# Reshaping a minibinder against a bacterial 4Fe-4S dicluster domain-containing protein

Target sequence: MATKITEECINCGACEPECPNTAIYEGGVEYELNGEMHPPLSDDIYYIVPEKCTECVGFFDQEQCAAVCPVDCCIPDPDRPETEEVLLERAKQLHPDTEFPDPPPSRFRT

Starting minibinder, 72 residues: GFEAYAFLSDREIDEILEGFKREFARMAVIYLRLKREGSPRARRIRRFMRGEFREYARAYAFFTRLRAARAQ

Folding the sequences together gives this model.
Amino acid sequence: MATKITEECINCGACEPECPNTAIYEGGVEYELNGEMHPPLSDDIYYIVPEKCTECVGFFDQEQCAAVCPVDCCIPDPDRPETEEVLLERAKQLHPDTEFPDPPPSRFRT
Amino acid sequence: GFEAYAFLSDREIDEILEGFKREFARMAVIYLRLKREGSPRARRIRRFMRGEFREYARAYAFFTRLRAARAQ
């Protein structure tokens, strides 16, 4: 499932630099998607852009934002179930110049 | 870097991480109470706390990565 940040977020910023897809933004900050700027998805907590989240498939076998969140507010979003194949394809589209291992790192094989 | 902490055992790193988690939990209670209060003073205190959280979070992320590296 795509990852989401819950209201328990204390705005520490630890998650943002750990995202391999630059999917995490500070509350109130517009986000970039496909070369366009969009209104923030939250005004008061960090947020994850679902279209840029691969659950770290392609880069890590564990979601990095969840690993570094000191209050454990980065959790699965049950409203966005996605397969490993979809997440890997998204990673390739987000990073067209990256060579991915075969098999790539994935939380689905750990 | 990680070399500076080579003298720590996995258990000691786990204890460090748990200590961070406890401190963050305590601070989060205060932070979220101030968020609900919403006064100008509460907003100023929360802004200060966010600065402190950023410093703590860097250290927490570092030890989290150190612990993960030990598991390989």
């Amino acid at each position: 499932m795509a990852t989401k940040i819950t209201e328990e977020c204390i705005n520490c910023g630890a998650c943002e630099p750990e995202c391999p897809n630059t999917a995490i933004y500070e509350g109130g900050v517009e986000y970039e998607l496909n070369g366009e700027m969009h209104p923030p998805l939250s005004d008061d907590i960090y947020y994850i852009v679902p279209e840029k989240c691969t659950e770290c498939v392609g880069f890590f076998d564990q979601e990095q934002c969840a690993a570094v969140c000191p209050v454990d507010c980065c959790i699965p979003d049950p409203d966005r179930p996605e397969t490993e194949e979809v997440l890997l394809e998204r990673a390739k589209q987000l990073h067209p110049d990256t060579e991915f291992p075969d098999p790539p790192p994935s939380r689905f094989r750990t | 870097g990680f070399e500076a902490y080579a003298f720590l055992s996995d258990r000691e790193i786990d204890e460090i991480l748990e200590g961070f988690k406890r401190e963050f939990a305590r601070m989060a209670v205060i932070y979220l109470r101030l968020k609900r209060e919403g006064s100008p003073r509460a907003r100023r205190i929360r802004r200060f706390m966010r600065g402190e959280f950023r410093e703590y979070a860097r250290a927490y992320a570092f030890f989290t990565r150190l612990r993960a590296a030990r598991a390989q």

The site on this 4Fe-4S dicluster protein consisted mostly of loops. It combined hydrophobic target residues (I10, C12, A67, V68 and P70) with acidic ones (E7, E8, E18, E26, D44 and D72). The binder approached it with K21, F24, Y31 and K35 from helix 1 and a face of helix 2 running from R50 to R65.

All structures and binding effects described here were computed rather than measured. Each variant was built on, and compared with, the best design so far, called the reference.

## 1. Y60F

The binder bearing Y60F was predicted to outperform the starting design and became the reference. On helix 2, both tyrosine and phenylalanine rested against target V68 and P70. The contacts were unchanged, but removing the hydroxyl may have lowered the cost of burying the ring against these nonpolar residues.

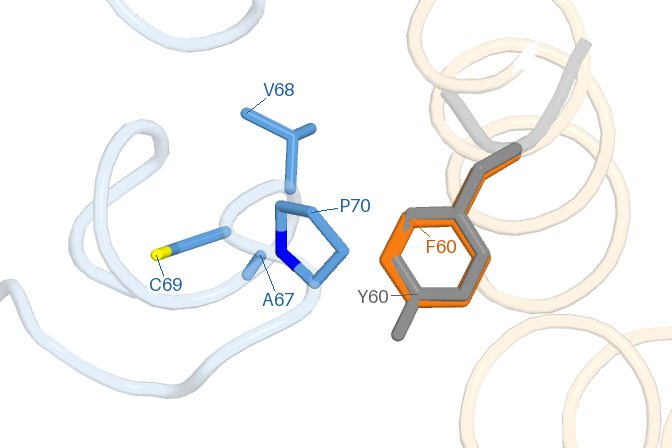
Y60F near target V68 and P70, with the old side chain in gray, the new one in orange and target residues in blue. Each close-up shows one of several predicted models, with close polar atoms joined by dashes; a bond that most other predictions lack is treated as absent in the text.

## 2. F60L

Against the reference, F60L was predicted to give a poorer binder, so F60 stayed. Leucine only grazed target V68 and no longer reached P70. Helix 1 gained some packing, but binder K21, A61 and T64 lost their contacts, suggesting that the larger ring helped seat the binder.

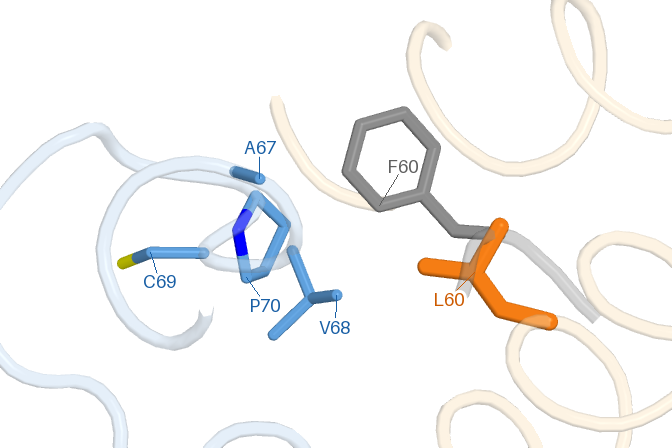
F60L beside target V68 and P70.

## 3. R54V

The modelled interface after R54V was about as stable as before, and the reference was unchanged. On helix 2, arginine had lain against target C12 and formed a salt bridge with E26, whereas valine merely brushed C12. Binder R50 took over the bridge and hydrogen-bonded to the backbone of target N11, which may have offset the loss.

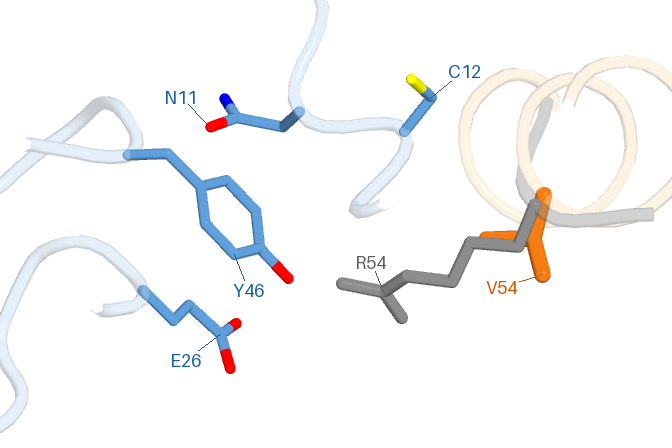
R54V with target N11, C12, E26 and Y46.

## 4. T64F

In variant T64F, predicted binding was diminished, and the substitution was dropped. Threonine on helix 2 had touched target A67, and phenylalanine also reached E18 and V68. However, binder F60 lost target P70, and binder A61 lost target V68. The bulky ring apparently made its contacts at its neighbours' expense.

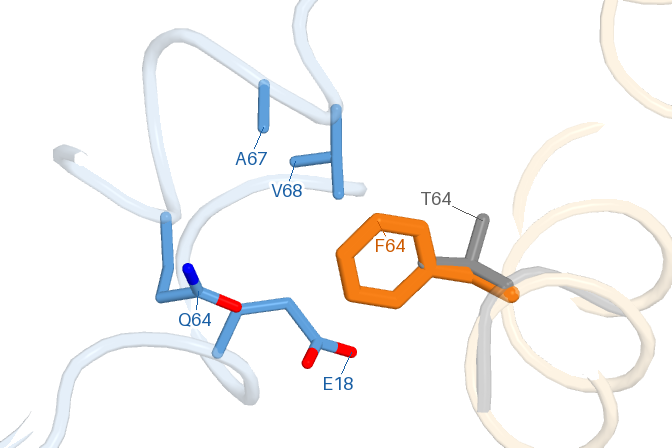
T64F near target E18, A67 and V68, with the old binder laid onto the new pose.

## 5. K35H/T64F

Relative to the reference, K35H/T64F greatly weakened the predicted association and was discarded. K35 on helix 1 had formed a salt bridge with target D44, while binder T64 met target A67. The variant could not be placed reliably on the target. Losing a charge may have compounded the crowding at position 64.

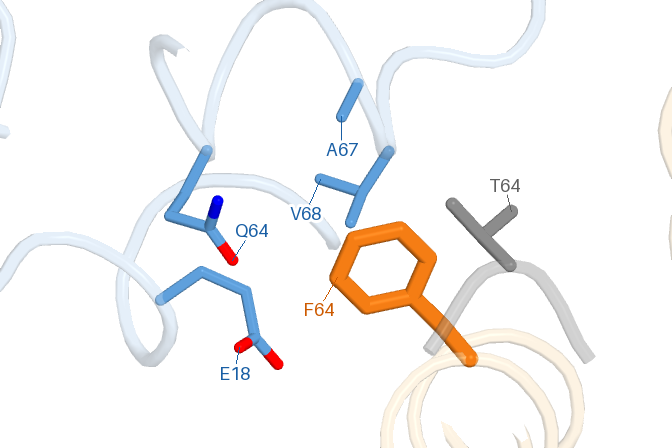
The T64F substitution of this pair, with target E18, A67 and V68.

## 6. T64E

The binder bearing T64E fell far below the reference in the predictions and was set aside. No dependable bound structure emerged. Glutamate would put a charge where threonine had met the methyl group of target A67, near the acidic E18, which is plausibly a poor environment for it.

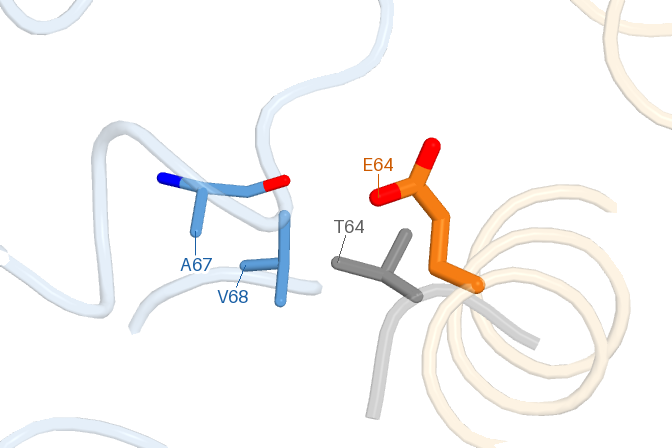
T64E beside target A67 and V68.

## 7. F24Q

F24Q was predicted to leave a far poorer binder than the reference, so F24 was retained. This helix 1 ring had spanned target I10 and P70, but glutamine kept only P70. Binder F60, A61 and T64 also lost packing, despite new contacts from L32 and R54. The ring probably helped hold both helices against the hydrophobic patch.

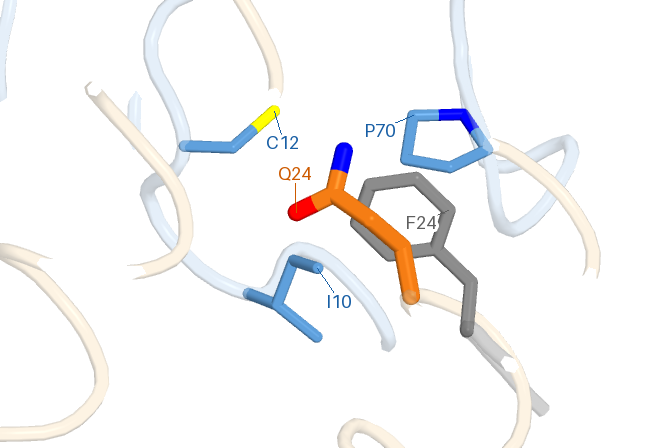
F24Q with target I10, C12 and P70.

## 8. Y56E/A57G

The modelled interface after Y56E/A57G was more stable, and this variant became the reference. On helix 2, position 56 had no persistent target contact before or after. A57 had sat against target C12 and A14, whereas glycine only skimmed A14.

Elsewhere, binder L32 met target E8, binder K35 added a salt bridge to target E7, and binder T64 reached target V68. Removing a methyl group may have let the helices settle differently, but neither substitution was tested alone, so the gain belonged to the pair.

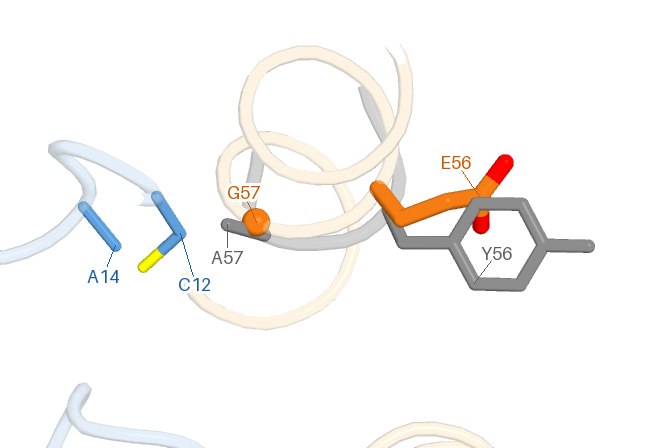
Y56E/A57G with target C12 and A14.

## 9. K35H

With K35H alone, predicted binding was reduced, and lysine stayed. Its salt bridges to target E7 and D44 gave way to simple packing against D44, and binder L32 lost target E8. Histidine is shorter and mostly neutral, so it probably served this acidic pair less well.

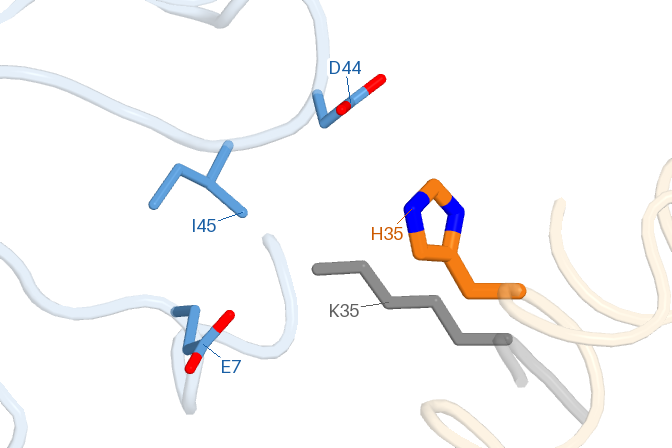
K35H near target E7, D44 and I45.

## 10. F53H

Relative to the reference, F53H sharply weakened the computed association and was not kept. F53 on helix 2 had covered target I10 and C12, and the variant had no trustworthy binding geometry. Histidine is also aromatic, so the position seemed to depend on the size or hydrophobicity of the ring.

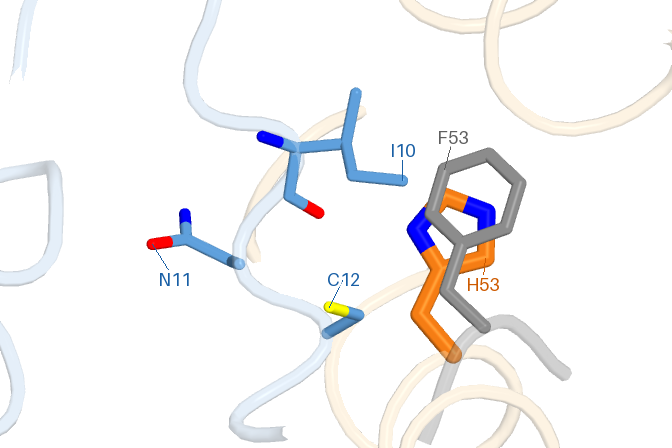
F53H beside target I10, N11 and C12.

## 11. F53I/F60E

The binder bearing F53I/F60E was predicted to underperform the reference by a wide margin and was dropped. It lost the rings facing target I10 and C12 and target V68 and P70, and its placement became uncertain. A charge facing a nonpolar patch was a likely liability, although the two substitutions' effects could not be separated.

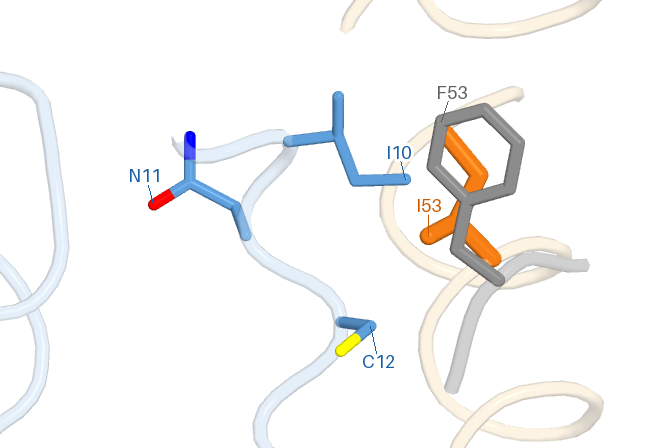
The F53I substitution of this pair, with target I10, N11 and C12.

## 12. E52H

Against the reference, E52H was predicted to give a much poorer binder, so E52 remained. This helix 2 glutamate had no lasting contact with the target, yet the variant yielded no reliable complex. The contacts did not explain the result.

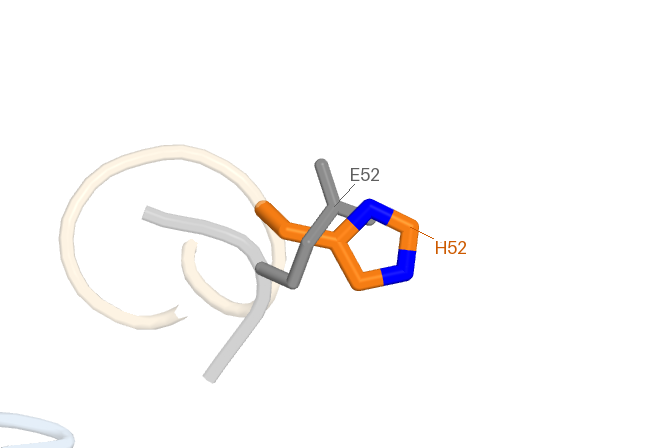
E52H laid onto the earlier design's pose, with no target residue close enough to draw.

## 13. K35N

After K35N, the interface was expected to be far less stable, and the reference stood. The binder's position on the target was left unresolved. Short, neutral asparagine could not reproduce lysine's salt bridges to target E7 and D44, which suggested, as histidine had, a need for reach and positive charge.

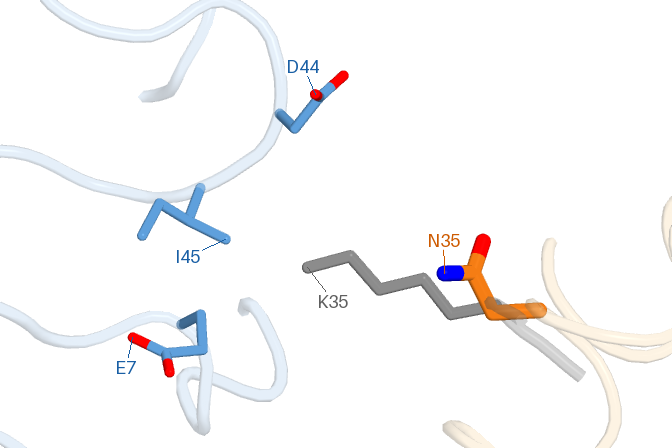
K35N near target E7, D44 and I45.

## 14. R65A

In variant R65A, predicted binding was greatly diminished, so arginine was kept. This helix 2 residue had formed a salt bridge with target E18, and no convincing bound arrangement was found with alanine. The loss of that bridge, or of general attraction to an acidic target, may have been responsible.

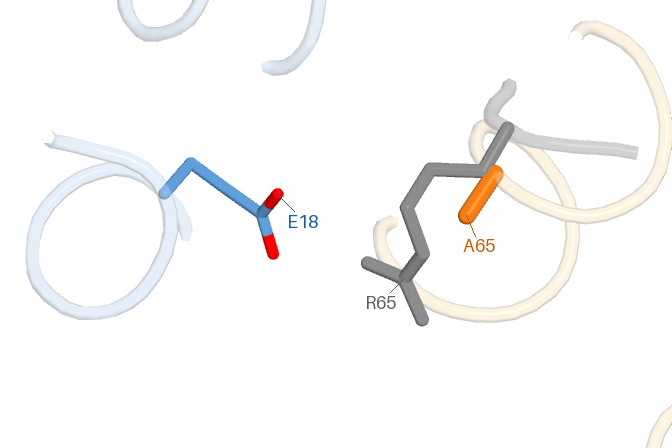
R65A with target E18.

## 15. L32H/R41E

Relative to the reference, L32H/R41E strengthened the predicted association, and both substitutions were carried forward. On helix 1, leucine had simply leaned against target E8. Histidine kept that contact, hydrogen-bonded to the E8 backbone and reached target I10, although binder K35 lost its bridge to target E7.

Position 41 on helix 2 made no sustained contact in either form. Loops often expose backbone groups for hydrogen bonding, which made histidine an appealing explanation, but no variant isolated its effect.

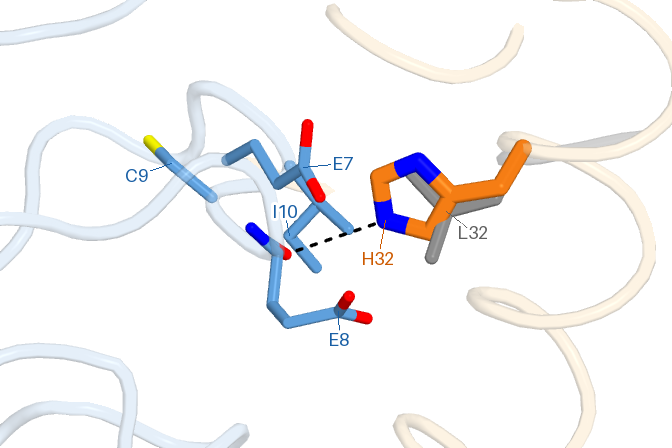
The L32H substitution of this pair, with target E7, E8, C9 and I10.

## 16. T64V

The binder bearing T64V outperformed the reference in the predictions and replaced it. Both side chains nestled against target A67 and V68. Valine keeps threonine's branched shape but exchanges the hydroxyl for a methyl group. It probably matched this nonpolar spot while avoiding the bulk of phenylalanine and the charge of glutamate.

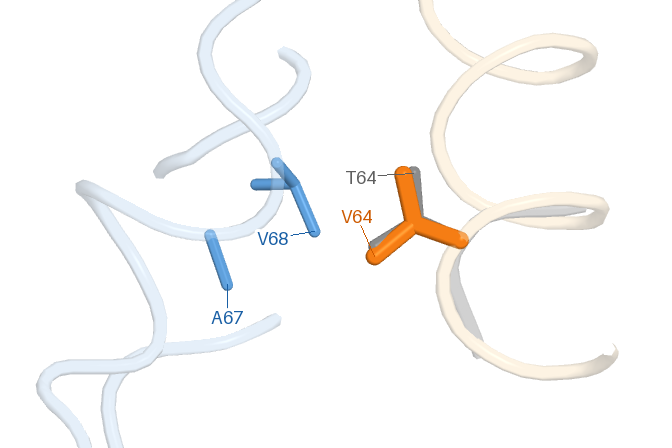
T64V beside target A67 and V68.

## 17. F48E

F48E was predicted to leave binding about unchanged and was not adopted. Neither side chain at this helix 2 position engaged the target consistently, which may explain why so large a chemical change was tolerated.

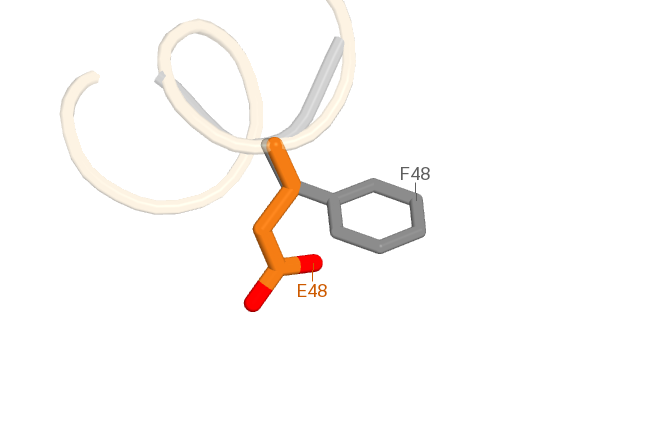
F48E, with no target residue near enough to draw.

## 18. G19A/R46M

The modelled interface after G19A/R46M was roughly as stable as before, so the reference was retained. Position 19 on helix 1 and position 46 on helix 2 lacked persistent target contacts both before and after, consistent with the neutral outcome.

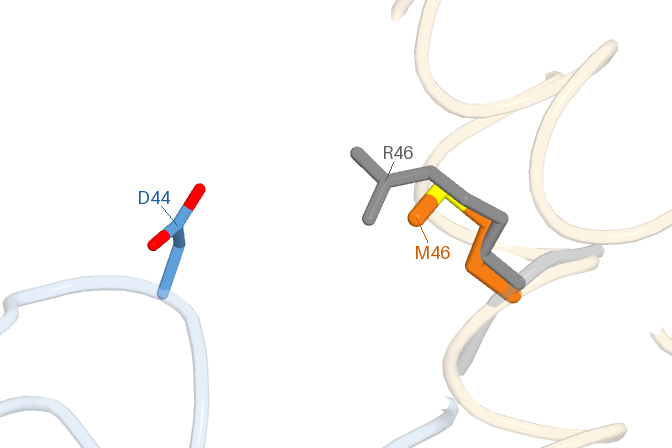
The R46M substitution of this pair, with target D44.

## The final design

The best design overall was variant 16, which carried L32H/R41E/Y56E/A57G/Y60F/T64V. It was predicted to bind far better than the starting design, and its interface was modelled with confidence.

Final sequence: GFEAYAFLSDREIDEILEGFKREFARMAVIYHRLKREGSPEARRIRRFMRGEFREEGRAFAFFVRLRAARAQ

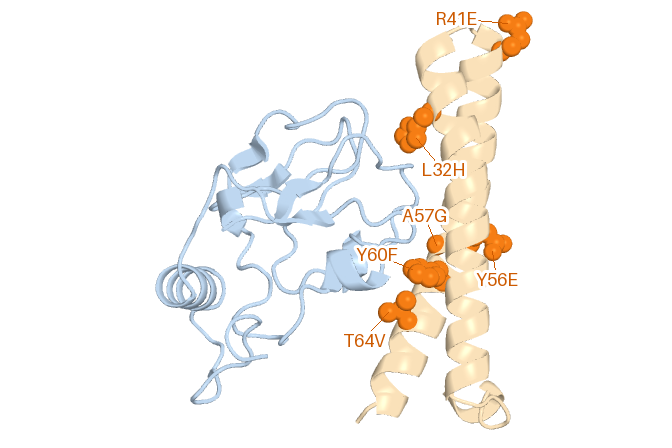
The final complex, with the target in pale blue, the binder in pale orange and side chains that differ from the start as orange spheres.

## What this target wants from a binder

The predictions favored a hydrophobic centre built on phenylalanines at binder positions 24, 53 and 60, together covering target I10, C12, V68 and P70. Beside it, position 64 did best with a compact, nonpolar valine against target A67 and V68.

Around that centre, they favored long, positively charged side chains, especially K35, which bridged both target E7 and D44 again in the final model. Binder R65 was also preferred over alanine, although its bridge to target E18 was not among the final contacts. Binder K21 and R54 paired with target D72 and E26, respectively, but R54 could be exchanged for valine.

Along the target loop from E8 to N11, binder Y31 and H32 combined packing with hydrogen bonds. The support for H32 came only as part of L32H/R41E, just as that for G57 came only as part of Y56E/A57G.

The predictions argued against smaller or more polar replacements for the central rings, a bulky or acidic residue at position 64, and loss of positive charge at 35 or 65. Some positions without target contacts tolerated change, but E52H showed that this could not be assumed.